A minibinder for a DUF11 domain-containing protein from Sphingomonadales

Target sequence: MRFPSTFGIAAATAVLAFTAPARAETPLELVGYVKLEKVTTTAAGERQVEWVEPELVVPGDRLIFGTRFANRGEVPIERFVVSNPVPASVSVTAELDPAVLVSVDGGANWGKLAELEIGAPDGTRRAATPGDVTNVRWILPAIAPGESGTLEFPVTVR

Starting binder sequence: MDKEVKELESFLESLYAQTKDPDLKEIIRFLLKKIKKGPGEEEKKKIISLIIILMKEFNFYEQIE

Folding the sequences together gives this model.
Amino acid sequence: MRFPSTFGIAAATAVLAFTAPARAETPLELVGYVKLEKVTTTAAGERQVEWVEPELVVPGDRLIFGTRFANRGEVPIERFVVSNPVPASVSVTAELDPAVLVSVDGGANWGKLAELEIGAPDGTRRAATPGDVTNVRWILPAIAPGESGTLEFPVTVR
Amino acid sequence: MDKEVKELESFLESLYAQTKDPDLKEIIRFLLKKIKKGPGEEEKKKIISLIIILMKEFNFYEQIE
Repeated sequence: MRFPSTFGIAAATAVLAFTAPARAETPLELVGYVKLEKVTTTAAGERQVEWVEPELVVPGDRLIFGTRFANRGEVPIERFVVSNPVPASVSVTAELDPAVLVSVDGGANWGKLAELEIGAPDGTRRAATPGDVTNVRWILPAIAPGESGTLEFPVTVR
Repeated sequence: MDKEVKELESFLESLYAQTKDPDLKEIIRFLLKKIKKGPGEEEKKKIISLIIILMKEFNFYEQIE
């Protein structure tokens, strides 16, 4: 039978009755993931790389942070932006795609890493490095109906 | 408080402010409590691992004009 109305899982009814405007919430699926690089050496001495789901990470471990997207609707989703914060405990690596937009100041300013600078407390400026990245961002011009893909960035644990 | 713990705390506080999901907010609050207690090195590694794994739950997105 039913529960007391105070536990009322009534939220399901209200949520089902209403949806936001056609912003990507309902027809666009976004699923985050994290992969850990596992390196093994074969009996022949060859390096093998396997990506596994992490349970515990230690300094020096290499990870991929990713977002999988899928447009489940019948209309293109245009000019879609995905942003991810970079935890302080990891550092973006030099393998980062140079076309990816990044921030080195907590999302206040964005650009390609090669074009960014870091201000020091003494007023001097230096070129930004991958380890300075605080956020990453992708601008997808369009996601066609039924289209899916991934957005990834590489890090190491500090 | 060492630099690493201070940076973790700052990151978690920023994430808490940006997150609307009450379950994620509760998890962040729990991690902040553990960080503020001054964890030993072993517990700090576990907290860092949990933060890293938790990042898969955050999808910041918008549609621009």

All structures and effects on binding described here are computed predictions, not experimental results.

The first mutant has threonine in place of the binder's Phe60, a strand residue that packs against the target's Ser83 and Pro85. It is predicted to bind worse than the starting design, which remains the reference, the best design so far. Thr60 keeps a backbone hydrogen bond to Ser83 but loses both packing contacts, probably because it is too small.

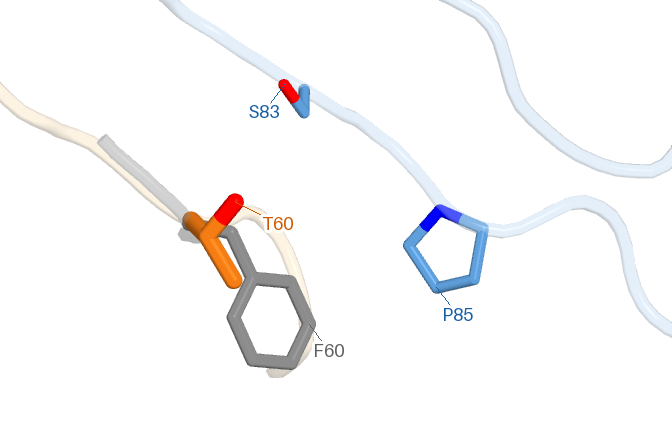
Threonine (orange) in place of Phe60 (gray), with the target's Ser83 and Pro85 (blue). Throughout, dashed lines are the polar contacts of just the one model drawn; a bond that most other predictions lack is treated as absent in the text.

On the binder's third helix, Lys56 lies against the target's Gly32 and Tyr33 and forms a salt bridge with Glu53. Arginine in its place leaves predicted binding about the same, and the lysine stays. Arg56 keeps the packing without the bridge, so that ion pair seems dispensable.

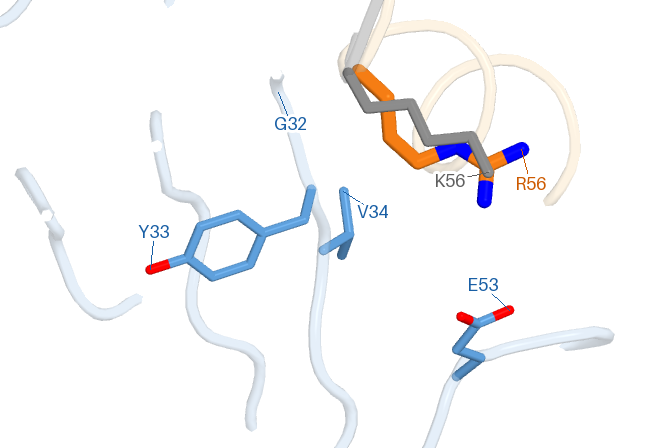
Arginine in place of Lys56, with target residues Gly32, Tyr33 and Glu53.

The next mutant combines valine in place of Lys56 with glutamine in place of Glu62, which packs on the target's Val81 and pairs with its backbone. Together they are expected to hurt badly. No reliable bound arrangement emerges, so there are no contacts from which to apportion blame.

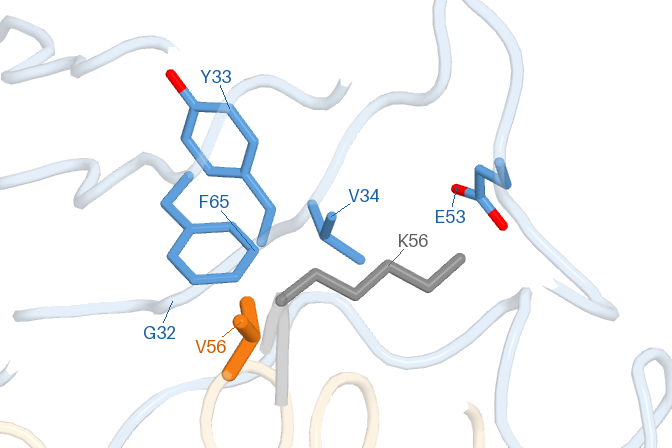
Valine in place of Lys56, with target residues Gly32, Tyr33 and Glu53.

Valine in place of Lys56, beside the target's Gly32 and Tyr33, is then tried alone. This mutant is predicted to bind far worse, so this edit could account for the preceding result. Val56 still touches both residues and adds Val34. Since arginine is tolerated without the salt bridge, the likelier problem is the loss of length or positive charge, or valine's poor fit to a helix.

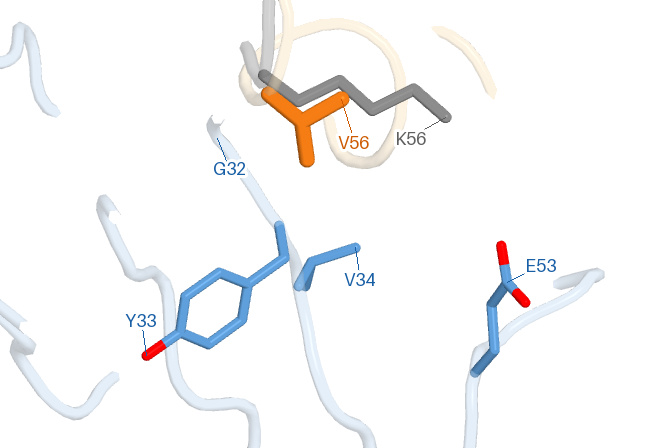
Valine in place of Lys56, with target residues Gly32, Tyr33, Val34 and Glu53.

Isoleucine in place of Phe60 alters the side chain that covers the target's Ser83 and Pro85. The edit is expected to hurt. The binder shifts, and Ile60 retains the Ser83 contacts but misses Pro85. Both replacements lose that proline, suggesting that a flat aromatic ring reaches it better than a short, branched group.

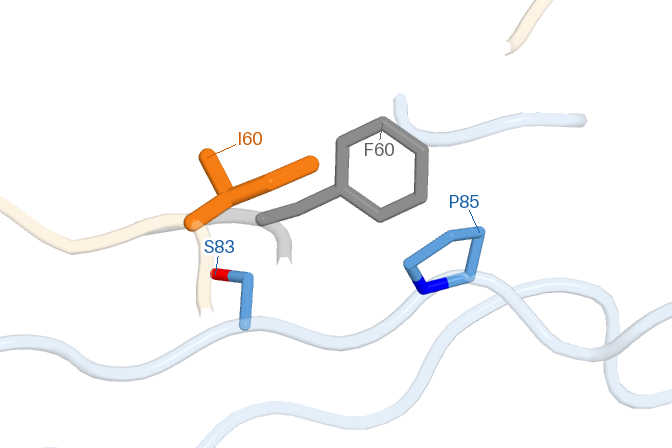
Isoleucine in place of Phe60, with target residues Ser83 and Pro85.

Phe11, on the binder's first helix, rests on the target's Pro85, Val86 and Pro87. With methionine in its place, predicted binding is essentially unchanged, and the reference stands. Met11 touches only Pro87, but new contacts from the binder's Glu4 and Glu7 to the target's Ser89 and Ala88 may compensate.

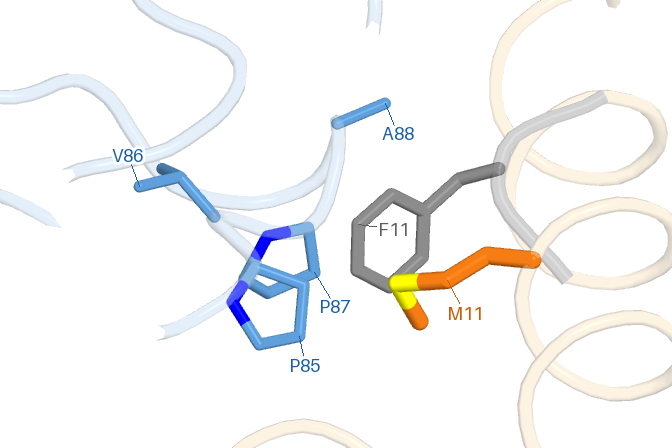
Methionine in place of Phe11, with target residues Pro85, Val86 and Pro87.

Leucine is next put in place of Lys45, a third-helix residue that only grazes the target's Leu56. The mutant is predicted to bind better and becomes the reference. Leu45 packs against the target's Pro59, and the binder's Ile52 gains contact with Val57. A nonpolar side chain probably suits this hydrophobic loop better than a charged one.

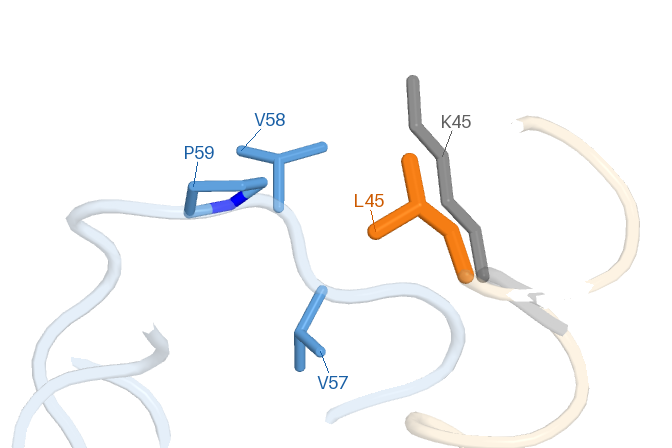
Leucine in place of Lys45, with target residues Val57, Val58 and Pro59.

Tyrosine in place of Phe11 adds a hydroxyl to the ring lying on the target's Pro85, Val86 and Pro87. Here it is expected to hurt greatly. The binder moves, Tyr11 misses Pro85, and Ile52 loses the target's Val57. Methionine also misses Pro85 without penalty, so the wider displacement is the more plausible cause.

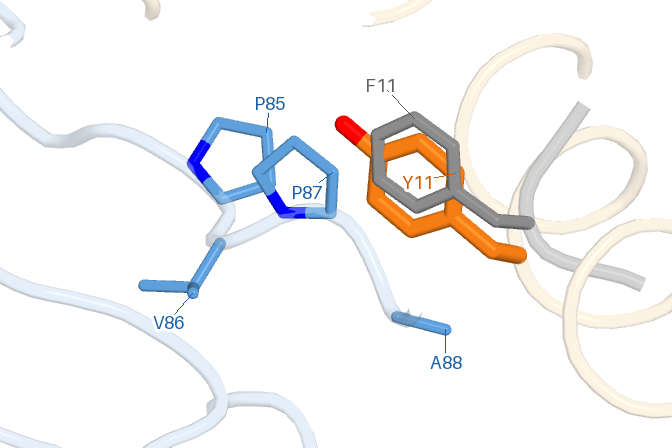
Tyrosine in place of Phe11, with target residues Pro85, Val86 and Pro87.

Two edits follow on the third helix: leucine in place of Ile48, which touches the target's Ser89, and phenylalanine in place of Leu50, which touches its Met1. The mutant is predicted to bind worse. Leu48 scarcely reaches Ser89, and Phe50 finds no lasting partner. The thinner packing may be responsible, though the edits cannot be judged separately.

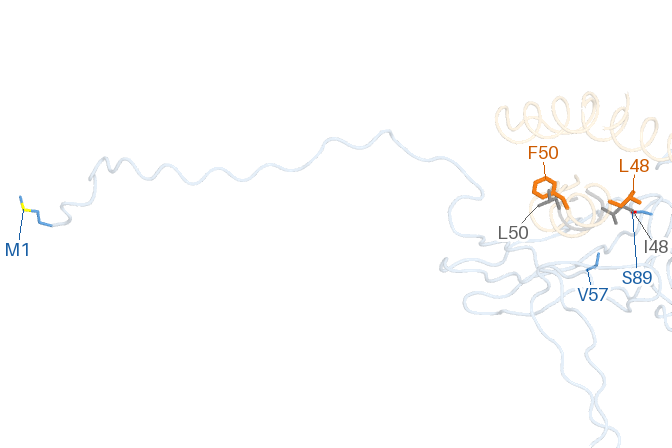
Leucine in place of Ile48 and phenylalanine in place of Leu50, with target residues Met1, Val57 and Ser89.

Valine in place of Leu50, next to the target's Met1, is paired with histidine in place of Lys56, next to its Gly32 and Tyr33. Much worse binding is predicted. The complex takes no dependable shape, leaving no contacts to explain the loss.

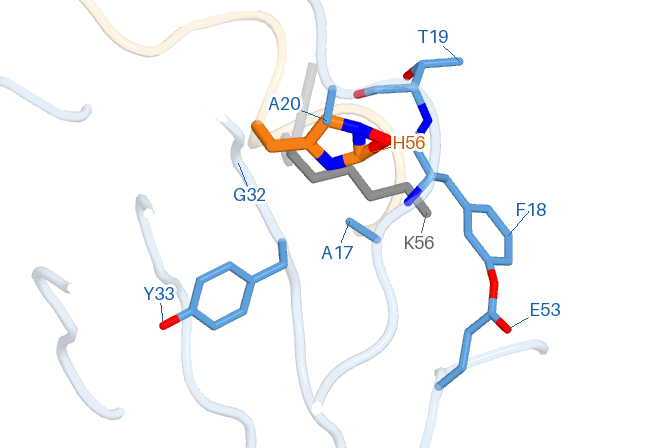
Histidine in place of Lys56, with target residues Gly32, Tyr33 and Glu53.

Another mutant has glutamate in place of Leu8, which just brushes the target's Ala88 and Ser89, and glutamine in place of Met55, which packs on its Phe65, Pro85 and Pro87. The pair is expected to help, and both edits enter the reference. The binder repositions, with Glu8 hydrogen bonding to the side chain and backbone of Ser89. Gln55 keeps methionine's packing partners and adds a hydrogen bond to the Pro85 backbone. Satisfying polar groups on this loop without sacrificing packing is a likely benefit, but neither edit can be credited alone.

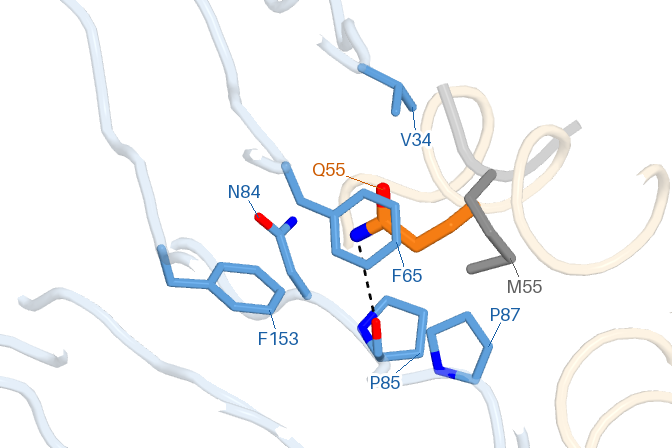
Glutamine in place of Met55, with target residues Phe65, Pro85 and Pro87.

Arginine in place of Phe58, a loop residue on the target's Pro85, comes with valine in place of Glu62, the strand partner of its Val81. This mutant is predicted to bind much worse. In a shifted complex, Arg58 still touches Pro85 and hydrogen bonds to the target's Gly66 and Thr67, while Val62 lies against Phe80 and no longer pairs with Val81. The disrupted strand pairing may outweigh the new bonds, whichever edit causes it.

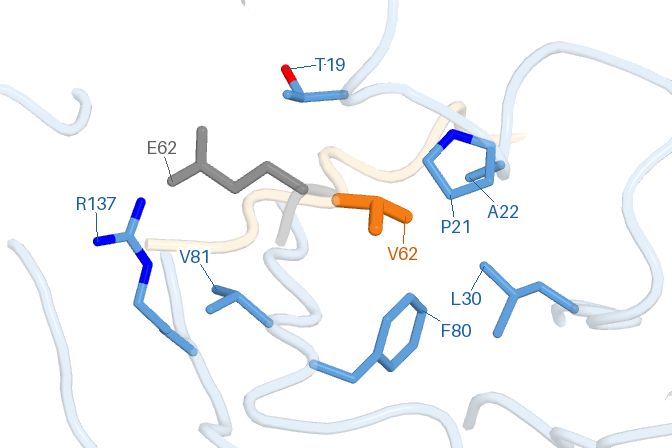
Valine in place of Glu62, with target residues Leu30, Phe80 and Val81.

The binder's Ile52 sits among the target's Val57, Phe65, Ser89, Val90 and Val157. Leucine in its place is expected to hurt. Leu52 keeps Phe65 and Val90 and picks up Pro87 but loses the others, and the binder's Ser49 and Ile53 stop packing on Val57. Because the two side chains are isomers, shape appears to matter in this pocket as well as hydrophobicity.

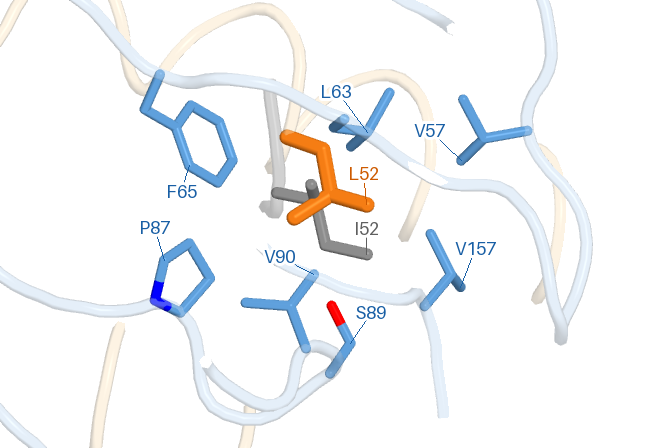
Leucine in place of Ile52, with target residues Val57, Phe65, Pro87, Val90 and Val157.

Histidine is now tried alone in place of Lys56, which in this reference packs on the target's Gly32, Tyr33 and Val34 and bridges to Glu53. The mutant is predicted to bind far worse. His56 hydrogen bonds to the backbone of the target's Tyr33 and Gly66, but the binder is displaced and Glu8 loses its bonds to Ser89. Like valine, histidine is shorter than lysine and largely uncharged, which may explain their shared penalty.

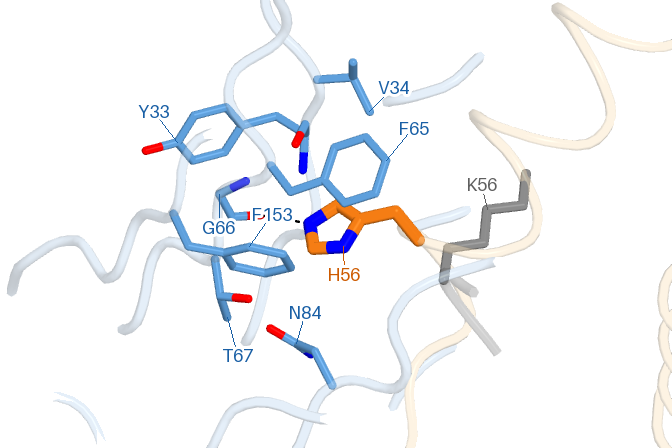
Histidine in place of Lys56, with target residues Tyr33, Val34, Phe65 and Gly66.

Tyrosine in place of Phe11, over the target's Pro85, Val86 and Pro87, is tested in the reference carrying Glu8 and Gln55. This time the mutant is predicted to bind better, and it becomes the reference. Tyr11 keeps all three contacts and shows no new hydrogen bond, so the contacts do not explain the gain. The repositioning that accompanies Glu8 and Gln55 may leave room for the hydroxyl.

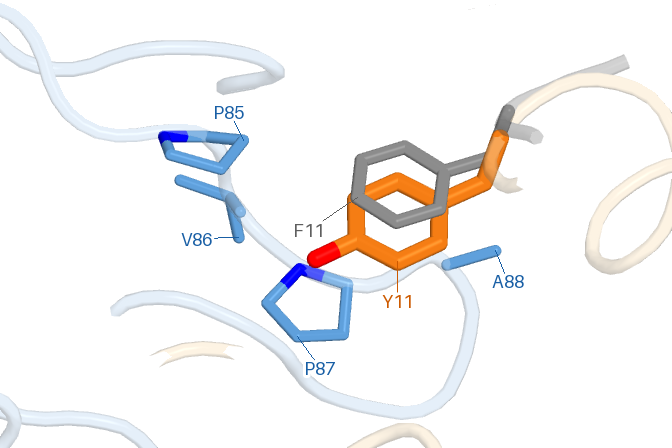
Tyrosine in place of Phe11, with target residues Pro85, Val86, Pro87 and Ala88.

Alanine in place of Ile52, in the pocket around the target's Phe65 and Val90, is combined with lysine in place of Ile53, which lies along its Pro54, Glu55, Leu56 and Val57. These edits are expected to hurt severely. Ala52 hardly reaches the target, and Lys53 forms a salt bridge with Glu55 but gives up Leu56 and Val57. An ion pair probably cannot repay so much lost hydrophobic packing, though each edit's share is unknown.

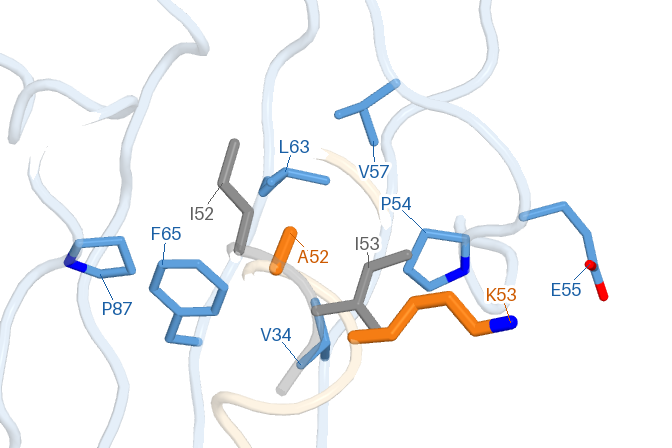
Alanine in place of Ile52 and lysine in place of Ile53, with target residues Glu55, Val57 and Phe65.

Arginine is put in place of Gln55, which packs on the target's Phe65, Pro85 and Pro87 and hydrogen bonds to the Pro85 backbone. Binding is predicted to be worse, so glutamine stays. Arg55 hydrogen bonds to the target's Tyr33, Gly66 and Asn84 but leaves both prolines, and the binder's Leu15 and Phe58 also lose Pro85. Arginine may be too long for a site that accommodates methionine and glutamine.

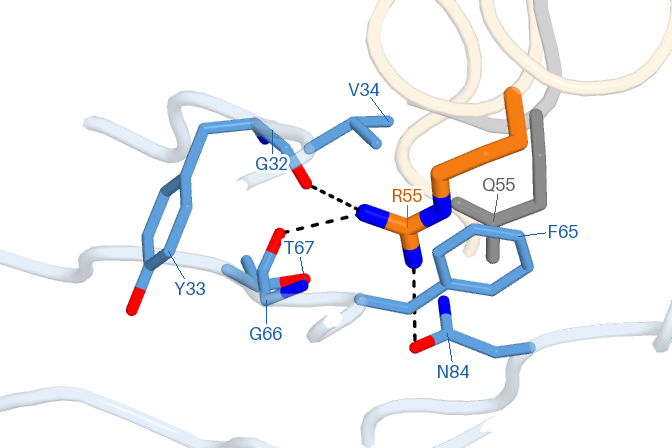
Arginine in place of Gln55, with target residues Tyr33, Phe65, Gly66 and Asn84.

The best design overall carries Glu8, Tyr11, Leu45 and Gln55. It is predicted to bind far better than the starting design, and its interface is modelled with confidence.

Final binder sequence: MDKEVKEEESYLESLYAQTKDPDLKEIIRFLLKKIKKGPGEEEKLKIISLIIILQKEFNFYEQIE

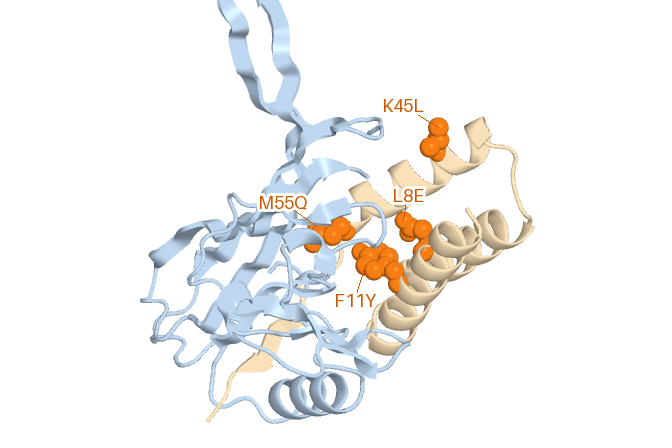
The final complex, with the target in pale blue, the binder in pale orange and the changed side chains as orange spheres.

The predictions favor a binder that combines close nonpolar packing with strand pairing. On the third helix, they favor leucine at 45 against the target's Pro59, isoleucine at 52 in the pocket around Phe65 and Val90, and a long, positive side chain at 56 over Gly32 and Tyr33. The binder's Ile53 extends the packing, while its residues 60, 62 and 64 pair with the backbone of the target's Ser83, Val81 and Arg79. Around the target's loop from Pro85 to Ser89, the preferred binder residues are phenylalanine at 60, glutamate at 8 together with glutamine at 55, and tyrosine at 11 once that pair is present.

The binder edits to avoid, by these predictions, are valine or histidine at 56, short branched residues at 60, arginine at 55, and reshaping or shrinking Ile52. New hydrogen bonds and salt bridges are not expected to help when they come at the expense of established packing or strand pairing.